The binder covers a surface of the RimI-like ribosomal protein S18 acetylase from Stackebrandtia that is made largely of loops, bordered by short stretches of helix and strand. The structures and binding outcomes described here are all computer predictions, not measurements.

The target sequence is: MTSESPATVTVTVRRATIEDDAGLREIDRTAWTPESGFPSLAARERDRFFFDEAHQPDSFWVAQYADRLVGFAQLVPVTPIAEAAHVLLLQGLAVSPTARGIGVAGRMIDHLLAEVRRRGGRKLMLYVFATNTAAIRLYERCGFVIEARLRDQFRIGDGYVDSITMARHLADD

The 66-residue starting binder is: MELFSVEVQGKKYIISKSELFGKPAVRVDDEKGEKLNTFLAEDPKEINKEEMEDRILYHLASPYLQ

Backbone model:
């Protein structure tokens, strides 16, 4: 009788491929919360595809746990202007509800920061609702600092939500 | 070739047949001829205007997703 231990189950991060489309579509559909997304965009039953020209596989990283896709994140230029080419935007970070609490977001952020360094980037930005205090705390633990707060930036339901801009400056590493 | 046009948030967009990743797609341009995006489609001729309006709106919002 073998006493071999089960394989270690860890969160791994890799570049997306076109074959990930359906899995990422499912995560995107189910990961929405009032603290992290726009109600008008929450249901995308009409869309059969996750990727498009502006959201290409090679701009995404995916997280896997127990052979399941459990998260994704996109890294894009913050703007197409050459003078800002050193600034990248962390966009679309999502974690499957069924994989919360095991460090998926932090692992993806660490991977993306390494990618920004490899590209010679100096700054990684993101936007977050002021009401998403859990995400803000996570980003602060990852070395992000708040750079701006845009008051009443979005109308969500019957109220208004501030948008917070956070950034990690890699030149300080 | 233009398949149809739609209006989103007061602005007109032109939808035409295209290809992306070796798969059928539709290209969306604004009235000035500037490309907005190219979206995958199983059958470009079966995409209705409401579906395209939703896809365009989501694309326009995507830089601001939290």
């Amino acid at each position: 009788m073998t006493s071999e231990s089960p394989a270690t189950v860890t969160v791994t991060v890799r570049r997306a491929t076109i074959e990930d489309d359906a899995g990422l579509r499912e995560i995107d559909r189910t990961a929405w919360t009032p603290e992290s997304g726009f109600p008008s965009l929450a249901a995308r039953e009409r869309d059969r595809f996750f990727f498009d020209e502006a959201h290409q596989p090679d701009s995404f990283w995916v997280a896997q746990y127990a052979d399941r896709l459990v998260g994704f994140a996109q890294l894009v230029p913050v703007t197409p202007i050459a003078e800002a080419a050193h600034v990248l935007l962390l966009q679309g970070l999502a974690v499957s509800p069924t994989a919360r609490g095991i460090g998926v977001a932090g692992r993806m952020i660490d991977h993306l920061l390494a990618e920004v360094r490899r590209r010679g980037g100096r700054k990684l930005m993101l936007y977050v609702f002021a009401t998403n205090t859990a995400a803000i705390r996570l980003y602060e633990r990852c070395g992000f600092v708040i750079e701006a707060r845009l008051r009443d930036q979005f109308r969500i339901g019957d109220g208004y939500v501030d948008s917070i801009t956070m950034a990690r400056h890699l030149a300080d590493d | 070739m233009e398949l149809f046009s739609v209006e989103v948030q007061g602005k007109k967009y032109i939808i035409s047949k295209s290809e992306l990743f070796g798969k059928p797609a539709v290209r969306v341009d604004d009235e000035k001829g500037e490309k907005l995006n190219t979206f995958l489609a199983e059958d470009p001729k079966e995409i209705n205007k409401e579906e395209m309006e939703d896809r365009i709106l989501y694309h326009l919002a995507s830089p601001y997703l939290q």

The binder's fourth strand runs along the target loop from Arg48 to Ala54, while its helix and tail reach from target Leu41 to Tyr127 and Phe154. Each mutant is built on, and compared with, the current lead, initially this starting design. Substitutions always refer to the binder.

In prediction, L40Y+A41N is a neutral change. Tyr40 extends the leucine's contact with target Phe49 to Phe51 and Asp52, while Asn41 remains peripheral. Binder Phe21 loses much of its packing, which may cancel any gain.

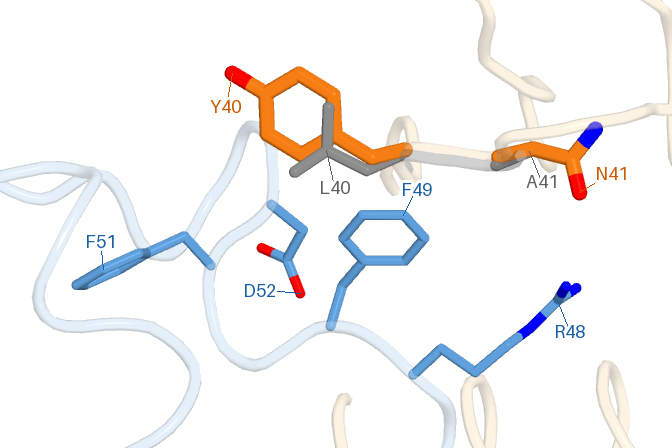
L40Y+A41N beside target Arg48, Phe49, Phe51 and Asp52, with old side chains gray, new ones orange and target residues blue. Each close-up shows one of several predicted models, with close polar atoms joined by dashes; the text follows the consensus of the predictions, so the two can differ.

Predicted binding after D54Y+R55E+Q66L is about the same. Tyr54 gives up a salt bridge to target Arg46 but hydrogen-bonds to the target's Leu41 backbone, and Glu55 takes over the bridge. Leu66, like the glutamine, rests against target Tyr127. Contacts seem mostly to be exchanged.

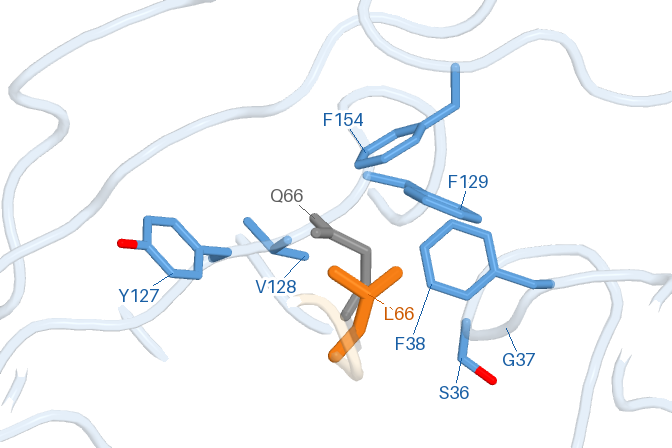
Q66L among target residues including Tyr127, Val128 and Phe129.

F39H+Y64M+Q66M seems to hurt modelled binding. His39 only grazes target Asp52, Met64 loses the tyrosine's contact with target Phe154, and Met66 withdraws from target Tyr127. All three sites loosen, so none can be singled out.

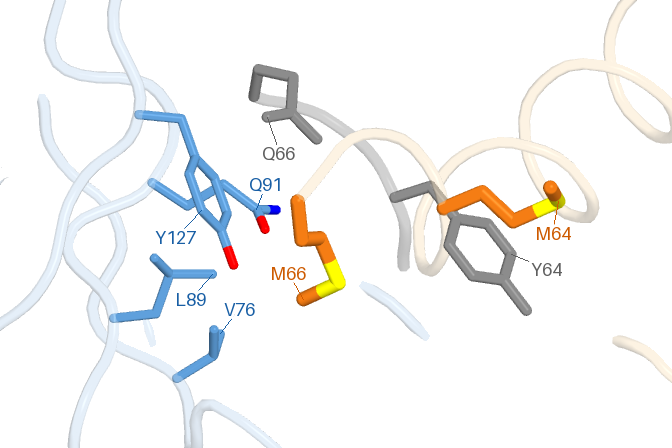
Q66M and Y64M near target Gln91 and Tyr127, with the old binder laid onto the new pose.

The computed affinity of E42D+Q66N rises above that of the current lead, which it replaces. Asp42 stays against target Phe49 but drops the salt bridge to Arg48, which binder Glu51 picks up. Where the glutamine simply leaned on the target, Asn66 hydrogen-bonds to the backbone of Leu90, Leu93 and Tyr127. Its shorter amide plausibly fits this polar site better, although the substitutions are not tested apart.

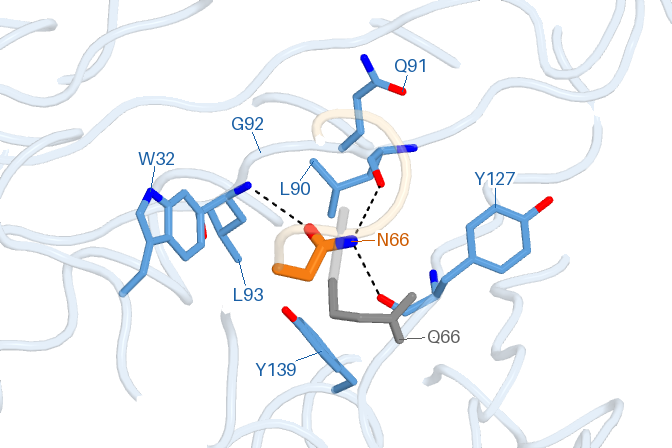
Q66N among target residues including Leu90, Leu93 and Tyr127.

Once L40F+L65F is introduced, the predicted interaction weakens. Phe40 reaches beyond target Phe49 to Ile18, Phe51 and Asp52, while binder Phe21 loses Ile18. Phe65 retains the leucine's contacts with target Trp32, Phe38, Leu41 and Gly92. The contacts do not clearly explain the decline.

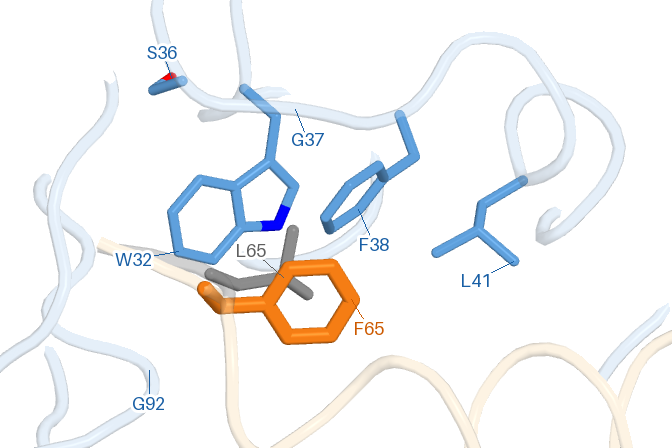
L65F beside target Trp32, Phe38, Leu41 and Gly92.

L57I+N66D is a large predicted setback. Ile57 loses the leucine's hold on target Ser40 and Leu41, and Asp66 loses the asparagine's backbone hydrogen bonds. A carboxylate cannot donate hydrogen bonds as an amide does, and is costly to bury, which may account for much of the loss.

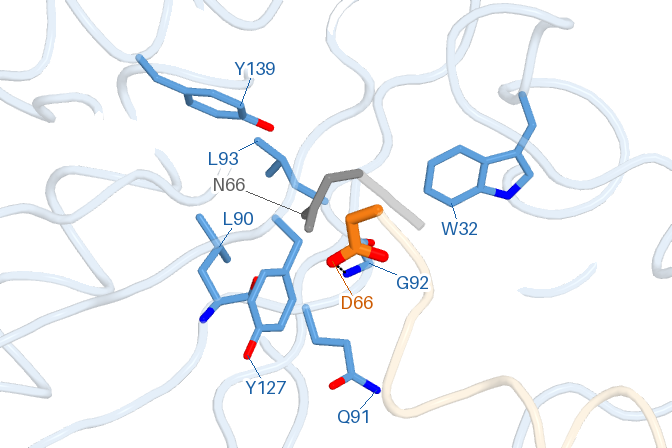
N66D near target Leu90, Leu93 and Tyr127.

Modelled binding after Y58W+L65D is far weaker. Trp58 keeps the tyrosine's contact with target Leu41 and adds Arg44, but Asp65 abandons the hydrophobic cluster of target Trp32, Phe38 and Leu41, and the binder shifts position. A charge is probably ill suited to the site that the leucine filled.

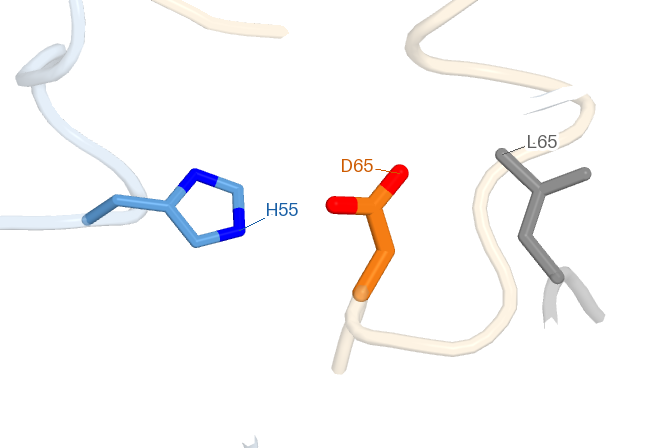
L65D and target His55, with the old binder laid onto the new pose.

T38V+A41V appears to help predicted binding, and becomes the current lead. Val38 sheds the threonine's side-chain hydrogen bond to target Glu53 but preserves the backbone pairing, and Val41, like the alanine, only brushes target Phe49. Binder Asn37 gains contacts along target Asp52 to Ala54, suggesting that valine, a good strand former, seats this edge better.

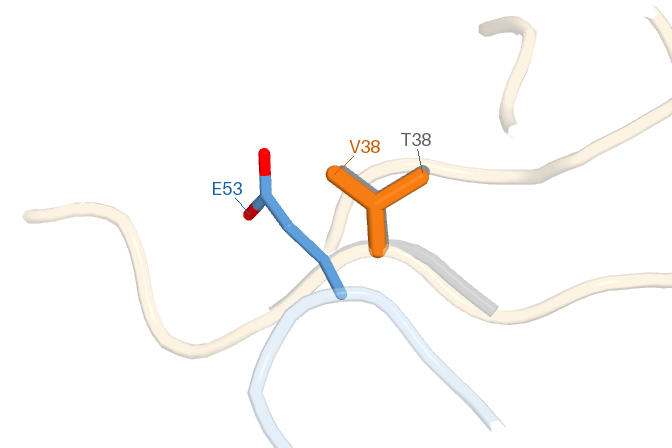
T38V beside target Glu53.

The computed affinity of K23V+E51Q+L57Y falls below that of the current lead. Position 23 has no stable target contact in either form. Tyr57 adds a hydrogen bond to target Ser40 and reaches Arg44, but Gln51 loses the glutamate's contacts with target Arg46 to Arg48, and binder Asp54 trades its Arg46 salt bridge for one with Arg44. Losses along this loop may outweigh the gains.

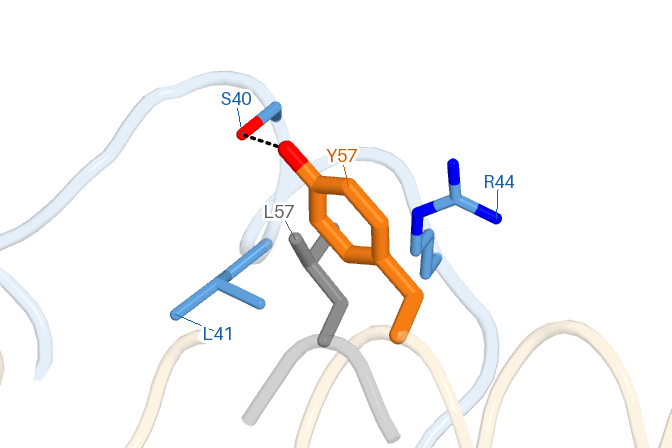
L57Y beside target Ser40, Leu41 and Arg44.

With L20A+F21Q+L40I, the predicted interaction weakens sharply. Ile40 still meets target Phe49, but Ala20 no longer reaches target Asp52 and Glu53, and Gln21 gives up the ring's packing against target Ile18, Gln56 and Pro57. Removing two adjacent hydrophobic side chains is the likely cause.

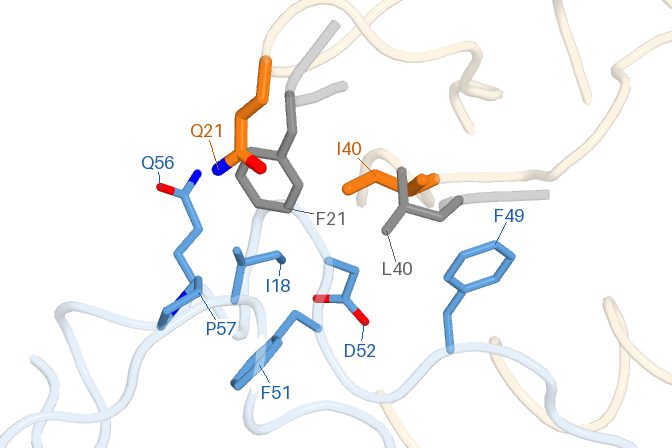
F21Q and L40I with target residues including Ile18, Phe49, Gln56 and Pro57.

V38Y+L40M+E50D amounts to a major setback in the model. Tyr38 still pairs with target Glu53, Met40 still touches target Phe49, and Asp50 loses only a marginal contact with target Arg46. These small changes explain little, though binder Asn37 loses its recently gained contacts, hinting at a disturbed strand edge.

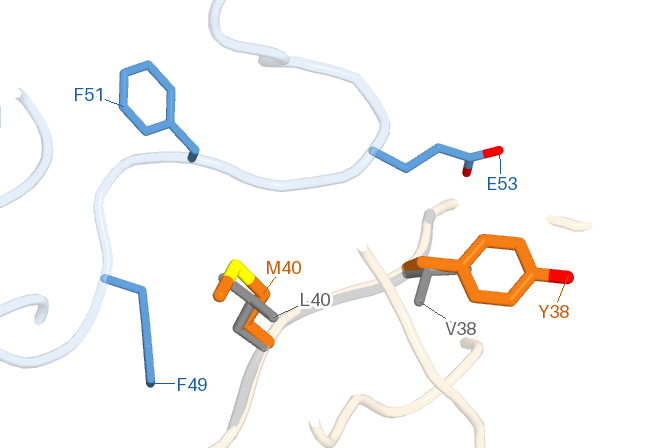
V38Y and L40M beside target Phe49, Phe51 and Glu53.

Binding after V38T+N66Q, which restores two starting residues, is predicted to be weaker. Thr38 regains its hydrogen bond to target Glu53, yet binder Asn37 again loses contacts. Gln66 moves to target Val128 and Phe129, forfeiting the asparagine's network. The result is consistent with the earlier gains at these positions, without separating them.

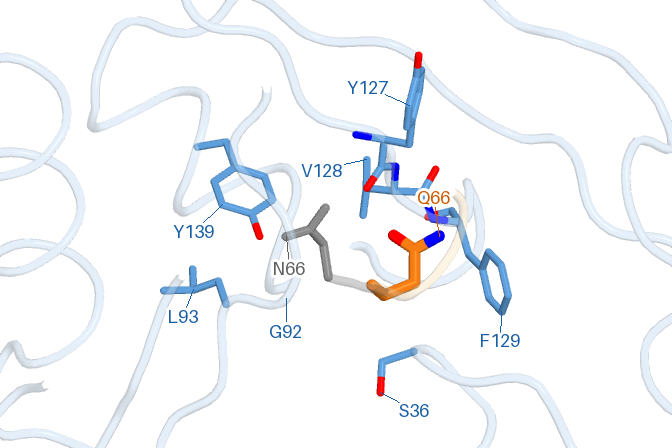
N66Q among target residues including Leu93, Tyr127, Val128 and Phe129.

F39R+E50D seems to hurt computed binding severely. Arg39 only skims target Asp47 and Asp52, whereas the phenylalanine lay against Asp52, and position 50 remains marginal. New salt bridges from binder Arg55 to both aspartates do not rescue the mutant. Lost ring packing is a plausible cause, but E50D, present in two poor mutants, cannot be cleared.

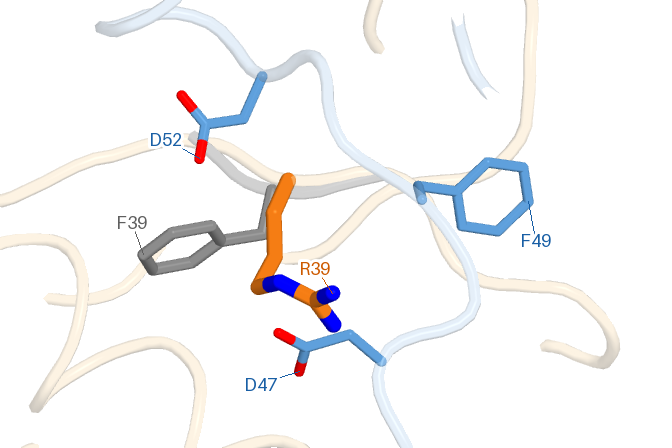
F39R near target Asp47, Phe49 and Asp52.

The expected affinity of Q9R+H59E drops below that of the current lead. Arg9 loses a faint contact with target Ser40. Glu59 replaces a histidine lying loosely by target Ala54 and His55, and brings negative charge close to target Asp52. Repulsion may be why binder Ser62 also loses its hydrogen bond to His55.

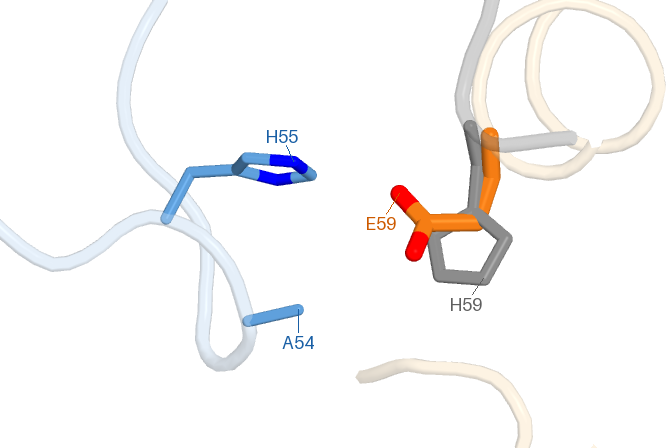
H59E beside target Ala54 and His55.

Once F21H+L57I is introduced, the modelled interaction is essentially unaltered. His21 exchanges the phenylalanine's packing for a hydrogen bond to target Gln56, and Ile57 this time keeps its contacts with target Ser40 and Leu41. This apparent tolerance of isoleucine points to N66D as the main liability in L57I+N66D.

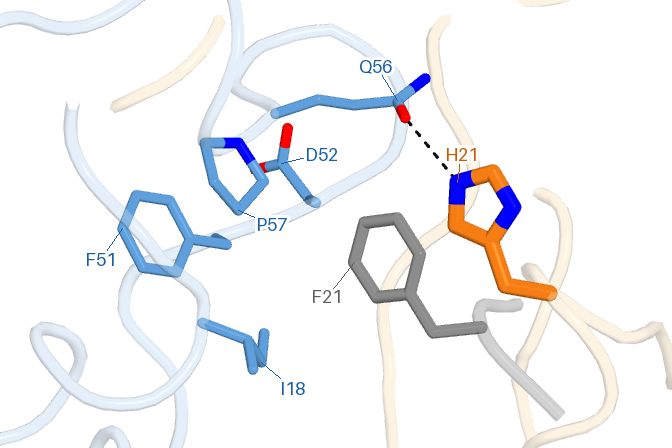
F21H among target residues including Ile18, Gln56 and Pro57.

Q9E+L20Q+F39Q is a severe predicted setback. The mutant cannot be placed reliably on the target, so its contacts cannot be read. Binder Gln9 was peripheral, but Leu20 and Phe39 both covered target Asp52, and making both polar may remove essential packing.

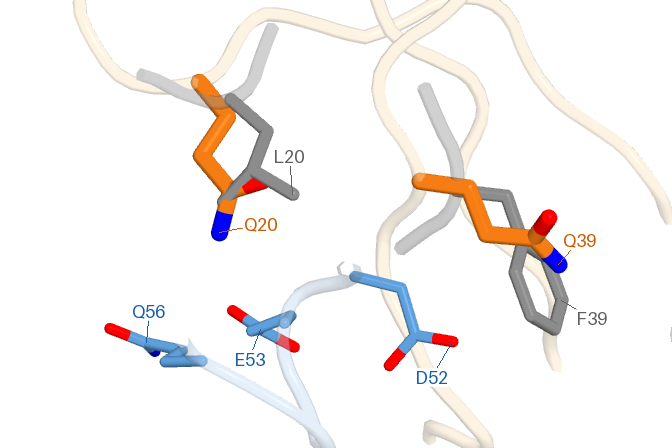
F39Q and L20Q near target Asp52, Glu53 and Gln56, with the mutant laid onto the earlier design's pose.

Predicted binding after F21W+E50Q+Y58R is stronger, and this mutant becomes the current lead. Trp21 keeps target Ile18, Gln56 and Pro57 and spreads onto Phe51 and Asp52, while Gln50 makes no stable contact. Arg58 retains the tyrosine's packing against target Leu41 and Arg44 and adds a salt bridge to Asp28, despite the like charge of Arg44. Either the larger ring or the new bridge could be responsible.

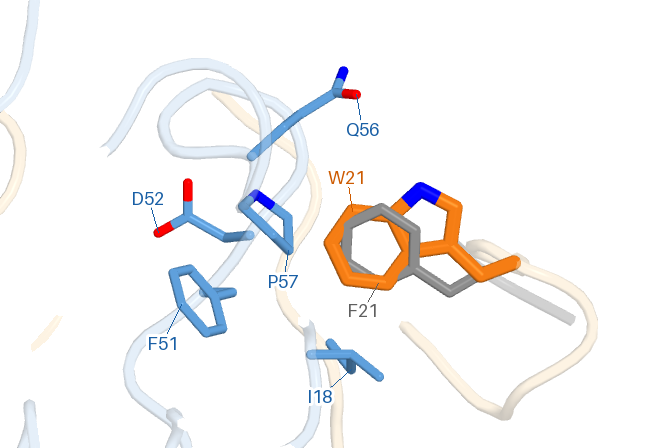
F21W against target Ile18, Phe51, Asp52, Gln56 and Pro57.

W21F+P63K appears to harm modelled binding. Phe21 relinquishes target Phe51 and Asp52, while Lys63 settles against target Tyr127, which the proline scarcely reached. This supports a role for the tryptophan, but binder Arg58 also loses its packing, and replacing the proline may contribute.

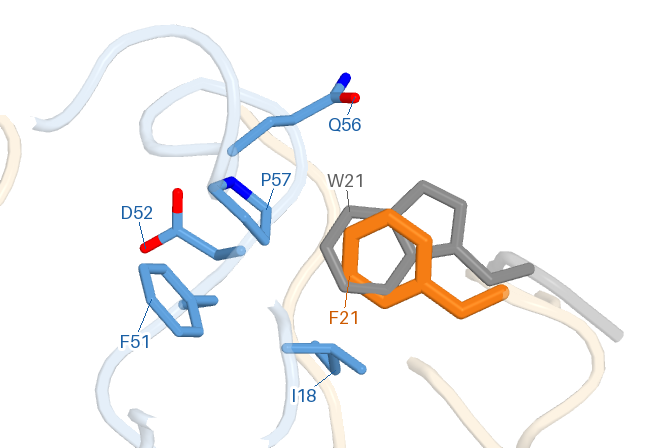
W21F among target Ile18, Phe51, Asp52, Gln56 and Pro57.

The best design overall carries F21W+T38V+A41V+E42D+E50Q+Y58R+Q66N. It is predicted to bind far better than the starting binder, with a confidently modelled interface.

Its sequence is: MELFSVEVQGKKYIISKSELWGKPAVRVDDEKGEKLNVFLVDDPKEINKQEMEDRILRHLASPYLN

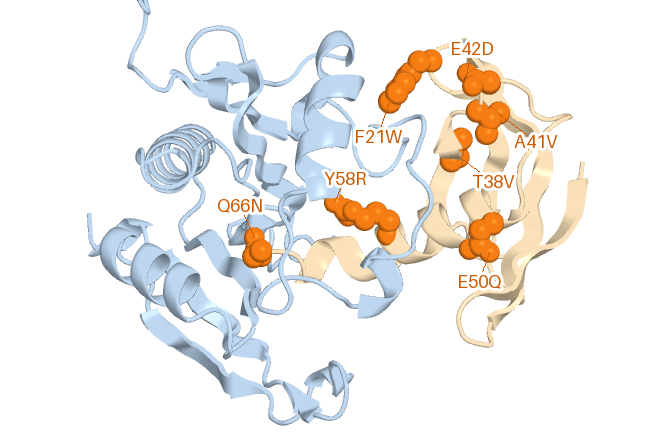
The final complex, with the target pale blue, the binder pale orange and side chains that differ from the start shown as orange spheres.

The predictions favor a binder that holds this target in two regions, although every preference is inferred from combined substitutions. Around the target loop from Phe49 to Pro57, they favor a broad ring at binder position 21, preferably tryptophan, with hydrophobic Leu20 and Phe39 covering target Asp52. Valine at 38 pairs with the backbone of target Glu53 and is flanked by the hydrogen-bonding Asn37. Leucine suffices at 40, where larger rings bring no evident benefit.

Along the helix and tail, they favor an aliphatic residue at binder position 57, arginine at 58 within reach of target Asp28, and Tyr64 against target Phe154. Leu65 fills the cluster of target Trp32, Phe38 and Leu41, and the short, neutral amide of Asn66 bonds to the target backbone around Leu90, Leu93 and Tyr127. The changes to avoid are acidic residues at binder positions 59, 65 and 66, and small or polar replacements at 20 and 39. Additional contacts or salt bridges do not by themselves ensure better predicted binding.